The binder covers a largely hydrophobic surface of a viral histone-like protein, running from a loop, across the face of a helix edged with acidic side chains, to a short strand and the turn beyond it.

Target sequence: MGKTELFAHFVEHMSNYDVTLKRGDVRVFFEELQRLCEEQLQDSGEFTLPGIAKLVLQNREARMGRNPATGEAIEIPAKQVVKARIAKQLKDAVLTDA

Starting binder, a 65-residue miniprotein: MTLKELLEKTKRELEENPDSSLHRQKYAYARMAYVMGEGKSEKAQQIIAEMAIRFLDQLEREMNQ

The two are predicted to dock like this:
């Protein structure tokens, strides 16, 4: 599903609740959501999408590894990563254990 | 509760808890809901407000886990 199809989906979905939106309204919403996510990760190190996932910043410290070509010890520099922890409600809804 | 009342409530909560990630996110989502309702009918605004309230309740439950 691409952006155009996603925006049209939300316009149609909300009209079922008698809420009229334009595709531009949906686009602005998602742009603002992305900006909020960026700000919260920068400021707090985490951002929650209720029912979907929690995004977290994790710092990985520098460590020693091995050059696979030579076997020499090398320093692997510290880096920062973003992880998504999937909400339990979403996993319960979409996963089949049986 | 109206979208304006929700926005004002979440703003007060943030002012009372200025370093809280939860209250920053609640206020931010309430602002997004308020903007979405601008220019819409009173019925549509009330529907958006009800959705926003359920969304914020879920947010709070998940962040308190």
């Amino acid at each position: 599903m691409g952006k155009t199809e996603l925006f049209a989906h939300f316009v149609e979905h909300m009209s079922n609740y008698d809420v009229t939106l334009k595709r531009g309204d949906v686009r602005v919403f998602f742009e603002e959501l992305q900006r909020l996510c960026e700000e919260q990760l920068q400021d707090s190190g985490e951002f929650t999408l209720p029912g979907i996932a929690k995004l977290v910043l994790q710092n990985r410290e520098a460590r020693m590894g091995r050059n696979p070509a030579t076997g020499e010890a090398i320093e692997i520099p510290a880096k920062q990563v973003v992880k998504a922890r999937i909400a339990k409600q979403l996993k319960d809804a979409v996963l089949t254990d049986a | 509760m109206t979208l304006k009342e929700l926005l004002e409530k979440t703003k007060r909560e943030l002012e009372e808890n200025p370093d809280s990630s939860l209250h920053r996110q609640k206020y931010a989502y309430a602002r997004m809901a308020y903007v979405m309702g601008e220019g819409k009918s009173e019925k549509a605004q009330q529907i958006i407000a009800e959705m926003a309230i359920r969304f914020l309740d879920q947010l709070e439950r998940e962040m308190n886990q």

The binder's second helix lies against target F29, L33, L36 and F47. Its third helix reaches from target Y17 and V19 at one end to T48 and P50 at the other. All interfaces here are generated by a model, and the effects on binding are predicted from them rather than measured. Each trial edits the working design, meaning the best binder so far, and is compared with it.

Trial 1 makes Q25→V and M63→E, and predicted affinity decreases relative to the starting design. Binder Q25 had rested against target Q40 and F47 and hydrogen-bonded to the T48 backbone, while binder M63 touched the same threonine. The variant cannot be placed reliably, so the loss cannot be traced to either edit.

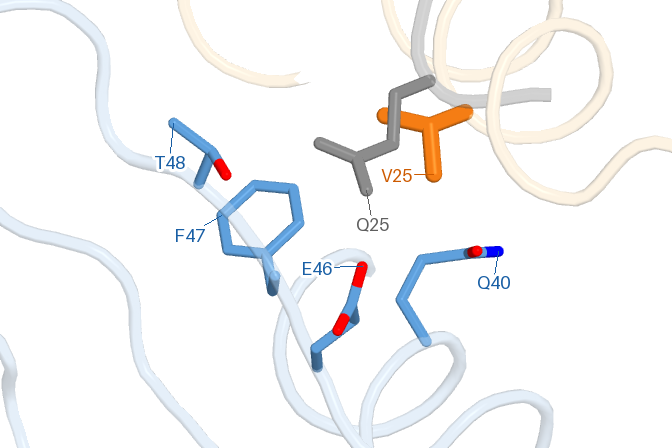
Q25→V near target Q40, F47 and T48, with the old side chain gray, the new one orange and target residues blue. Each close-up shows one of several predicted models, with close polar atoms joined by dashes; the text counts only contacts that most of the models share.

In trial 2, where A44→M and E62→Y are made, modelled affinity is preserved. Binder M44 meets target V19 as the alanine did. Binder Y62 gives up a hydrogen bond to the target G51 backbone but keeps P50 and adds T48 and A87. These changes and small shifts elsewhere may offset one another, and neither edit is kept.

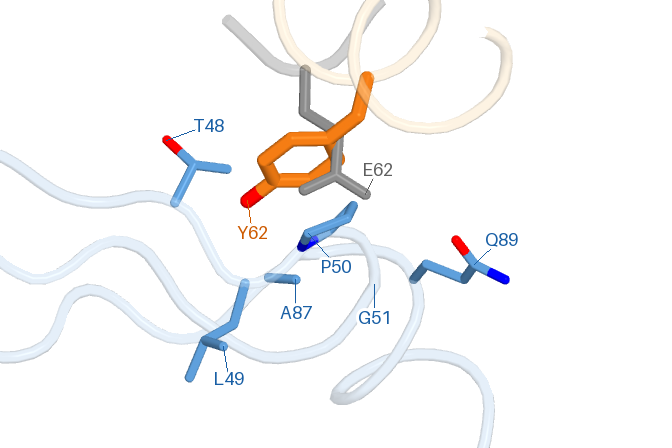
E62→Y beside target T48, P50, G51 and A87.

The binder with Q25→L and E62→W, trial 3, is predicted to underperform the working design. Both edits replace polar residues that hydrogen-bonded to the target backbone, at T48 and G51 respectively. No dependable pose emerges to show what the hydrophobic replacements do instead.

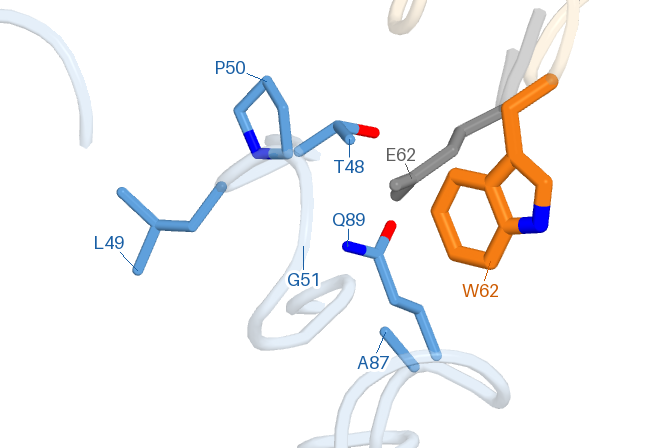
E62→W laid onto the earlier design's pose, near target T48, P50 and G51.

Trial 4 combines Y29→M with F55→I, and computed affinity is about level with the working design. Binder Y29 had contacted target L33, L36 and F47 and bonded to the T48 backbone, while binder F55 lay on target P50. Both replacements only graze that proline. The contacts do not explain why so little changes, and the edits are set aside.

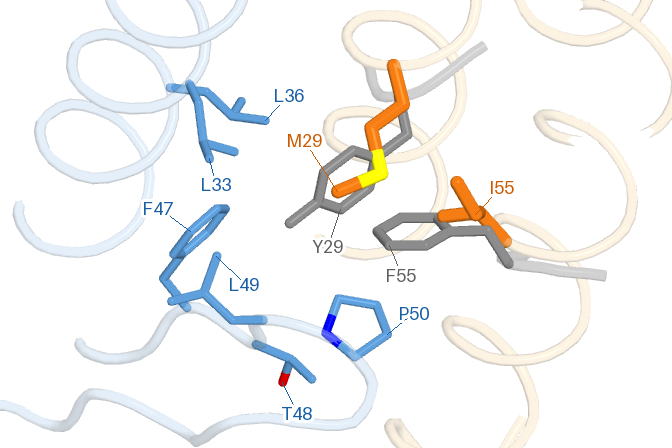
Y29→M and F55→I with target L33, L36, F47, T48 and P50.

With M36→L in trial 5, predicted affinity climbs. In the binder's second helix, the methionine touched target L21 and F29, whereas the leucine touches L21 and D25. Leucine is similarly hydrophobic but less flexible, so it may settle against this patch at a smaller cost in motion. The edit is carried forward.

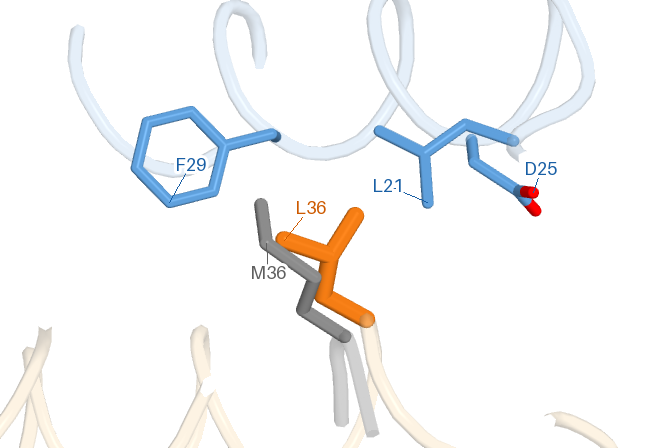
M36→L among target L21, D25 and F29.

In trial 6, the binder with Q25→T is expected to match the working design. Threonine exchanges the glutamine's packing against target Q40 and F47 for a hydrogen bond to Q40, apparently an even trade. The working design is unchanged.

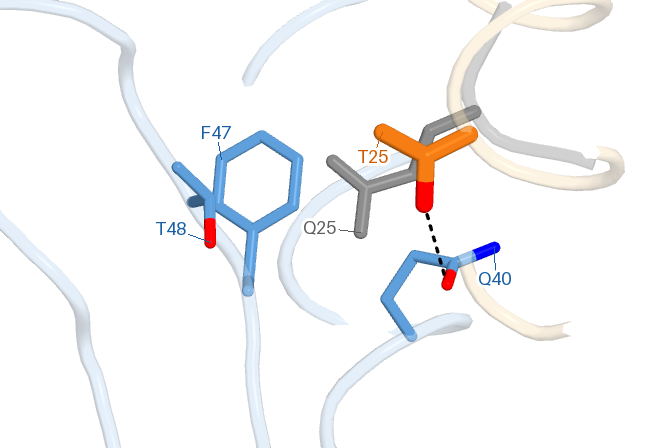
Q25→T near target Q40, F47 and T48.

Trial 7 places Q25→S on the binder, and predicted affinity again stays level. Serine also hydrogen-bonds to target Q40, suggesting that a small hydroxyl side chain can stand in for glutamine here. The working design retains Q25.

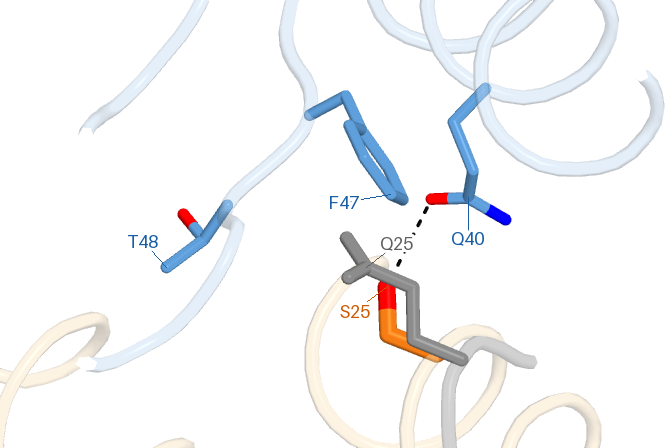
Q25→S facing target Q40, F47 and T48.

Where L59→H is made, in trial 8, modelled affinity slips. Binder L59, in the third helix, had covered target T48 and P50. A polar imidazole plausibly suits the proline ring less well than leucine does, although the variant's placement is too uncertain to confirm this.

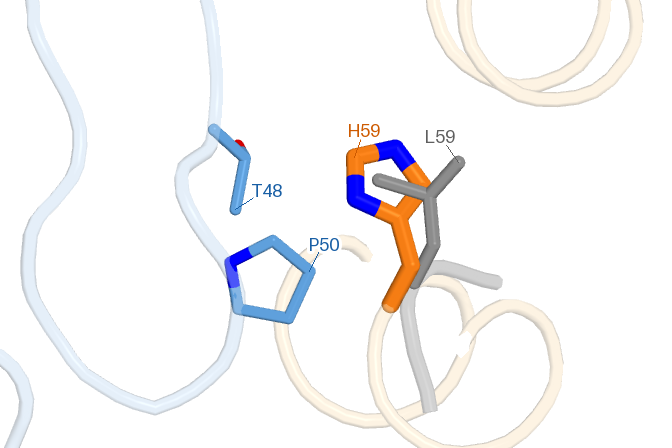
L59→H beside target T48 and P50.

The binder with Y29→M and M63→E, trial 9, is predicted to bind less well than the working design. Binder M29 keeps target L36 but loses L33 and the bond to the T48 backbone. Binder E63 hydrogen-bonds to target T48 and forms a salt bridge with K54, yet sits close to the like charge of target E46. Lost packing, repulsion or both could be responsible.

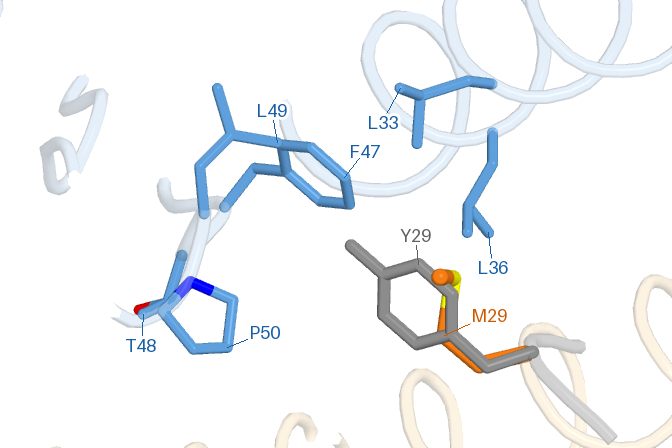
Y29→M with target L33, L36, F47 and T48.

Trial 10 introduces A28→S and Q58→H, and computed affinity falls sharply. Binder A28 had sat against target L36, while binder Q58 touched target P50 and hydrogen-bonded to Q89. The model finds no trustworthy arrangement for the variant, leaving each edit's share unknown.

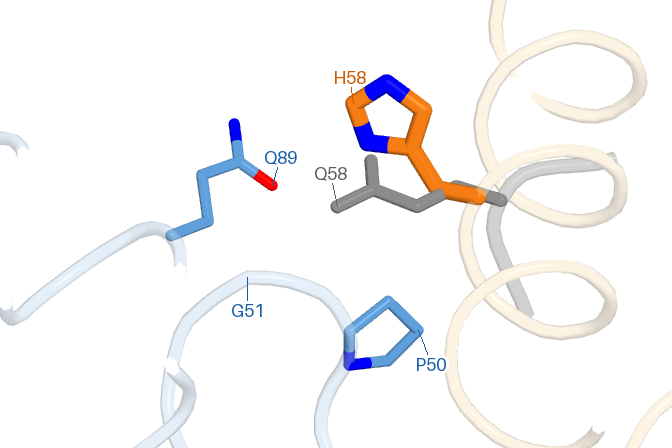
Q58→H near target P50, G51 and Q89.

When trial 11 makes A28→I and Q58→F, predicted affinity also drops steeply. Isoleucine may crowd target L36, and phenylalanine cannot reproduce the hydrogen bond to target Q89. Both explanations are tentative, since this paired variant also lacks a reliable pose.

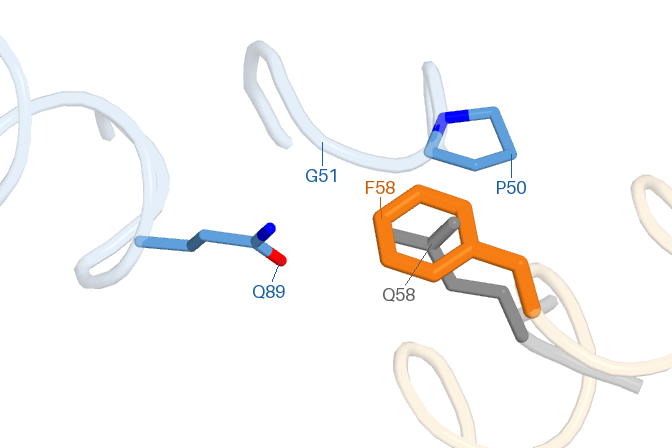
Q58→F alongside target P50, G51 and Q89.

In trial 12, the binder with A28→G and M32→L is predicted to outbind the working design by a wide margin. Binder G28 largely withdraws from target L36, while binder L32 reaches that residue and keeps the methionine's contacts with target F29, E32 and L33. The edits lie one helical turn apart, so glycine may make room for the branched leucine. Their effects are not separated, and both are carried forward.

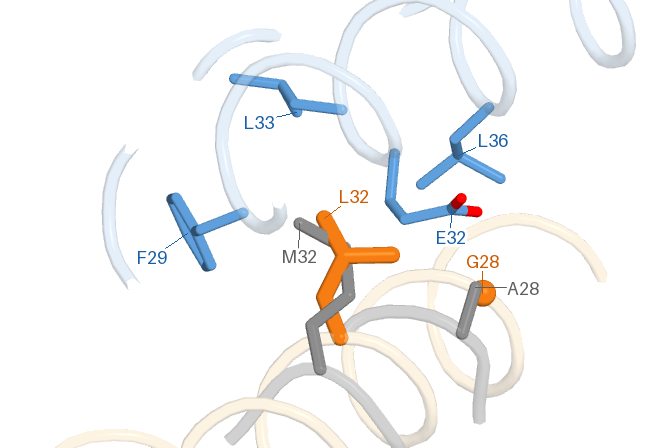
M32→L and A28→G against target F29, E32, L33 and L36.

Trial 13 makes L36→F and I47→K on the binder, and modelled affinity decreases. Binder F36 adds target D25 to the existing contacts with L21 and F29, while binder K47 keeps target V19 but loses Y17. Elsewhere, binder Y29 parts from target L33, and binder L32 from target L36. The larger ring may displace the second helix, or the charged lysine may suit its hydrophobic site poorly.

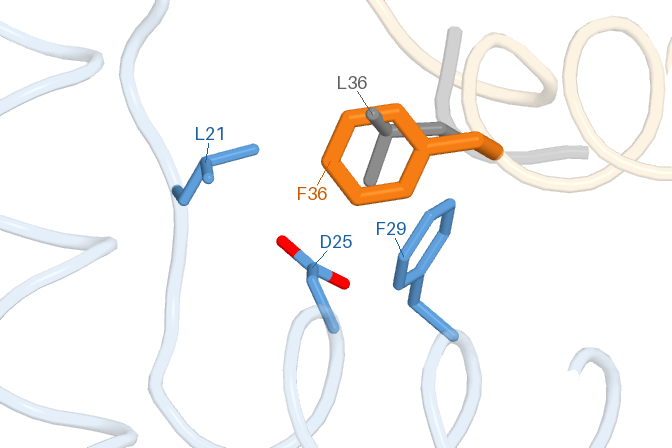
L36→F among target L21, D25 and F29.

Where trial 14 makes F55→L, expected affinity holds steady. Leucine maintains the contact with target P50, which binder Y29 now also reaches. An aromatic ring appears unnecessary at binder position 55, but the edit is not adopted.

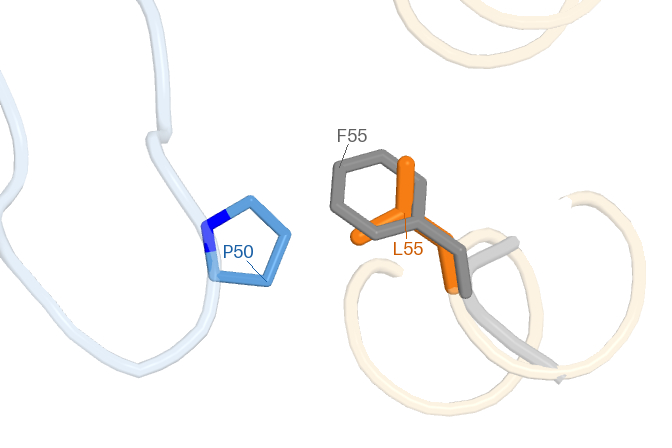
F55→L beside target P50.

The binder with Q25→W and I47→M, trial 15, falls far below the working design in predicted affinity. Tryptophan may be too bulky for the space glutamine occupied between target Q40, F47 and T48, and methionine replaces an isoleucine that lay against target Y17 and V19. Without a credible pose, the cause remains open.

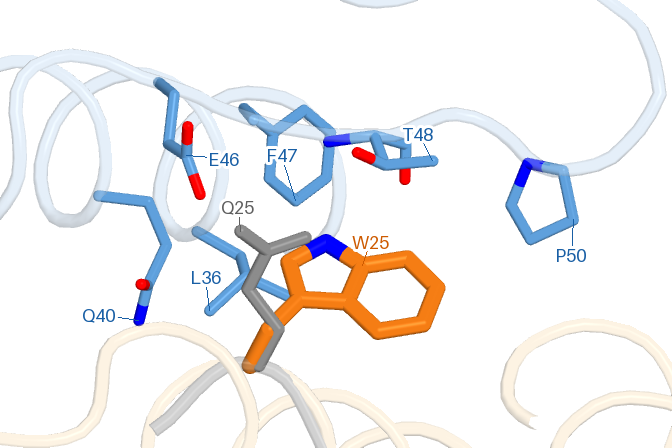
Q25→W laid onto the earlier design's pose, near target L36, Q40, F47 and T48.

Trial 16 pairs Q25→S with V35→R, and predicted affinity increases. Binder S25 only brushes target Q40 and F47 and lacks the glutamine's bond to the T48 backbone. Binder V35 scarcely reached target V28, whereas R35 lies along target E32 and forms a salt bridge with it. That charge pair is a plausible source of the gain, since serine alone made little difference in an earlier background, but arginine is not tested by itself. Both edits are kept.

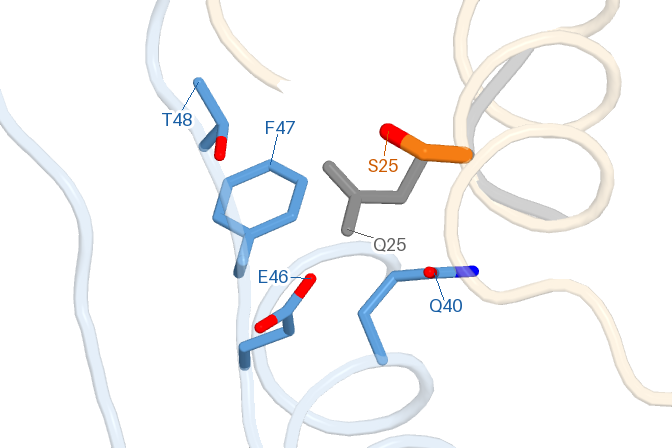
Q25→S with target Q40, E46, F47 and T48.

Where L32→M and Q58→I are made, in trial 17, computed affinity slips. Binder M32 touches the same target residues as the leucine, while binder I58 loses most of the glutamine's contact with target P50. A salt bridge appears between binder K43 and target D18 but apparently does not compensate. Looser packing at the proline or methionine's flexibility could contribute, and both edits are dropped.

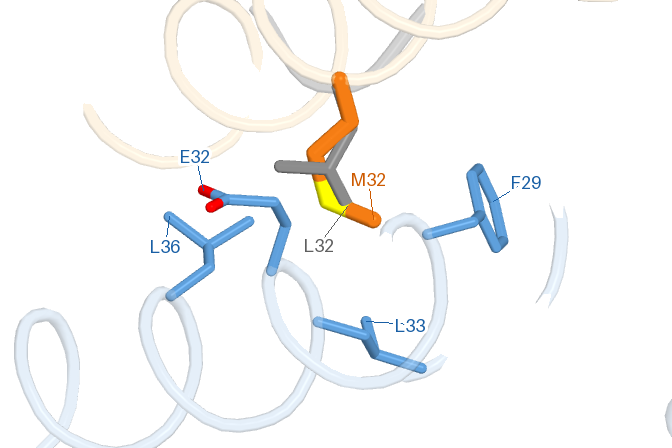
L32→M against target F29, E32, L33 and L36.

The best design overall is that of trial 16, carrying Q25→S, A28→G, M32→L, V35→R and M36→L. Its predicted binding is far better than that of the start, and its interface is modelled with confidence.

Final sequence: MTLKELLEKTKRELEENPDSSLHRSKYGYARLAYRLGEGKSEKAQQIIAEMAIRFLDQLEREMNQ

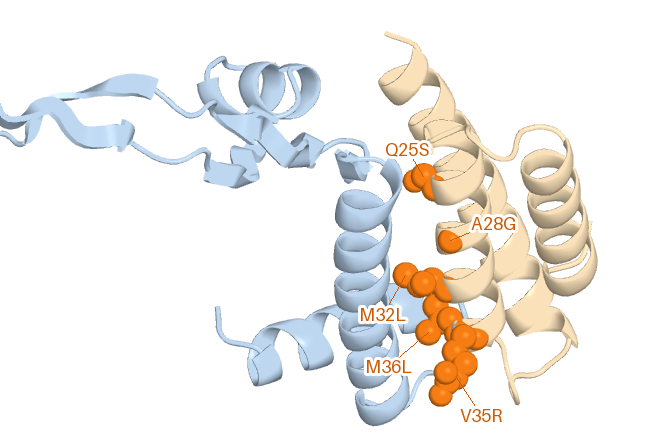
The whole final complex, with the target pale blue, the binder pale orange and side chains that differ from the start as orange spheres.

Against this target, the predictions favor a closely fitted hydrophobic center on the binder's second helix. Leucine at binder position 32, together with glycine at 28, covers target F29, L33 and L36, and leucine at binder position 36 meets target L21 and F29. Binder Y29 links the target's helix and strand, although one variant tolerates methionine there. Along the third helix, nonpolar binder residues at 44, 47, 48 and 51 cover target M14, Y17 and V19, while those at 55, 59 and 63 cover target T48 and P50. Around this center, positive side chains complement the acidic rim, with binder R31, R35 and K40 pairing with target E39, E32 and D25, respectively.

The predictions also favor a polar residue at binder position 25 (serine, threonine or glutamine) and keeping glutamine at 58. The clearest edit to avoid is L59→H, which lowers predicted affinity on its own. Hydrophobic residues at binder position 25, serine or isoleucine at 28, phenylalanine at 36, lysine or methionine at 47, replacements at 58 and glutamate at 63 also warrant caution, though each is seen only alongside a second edit.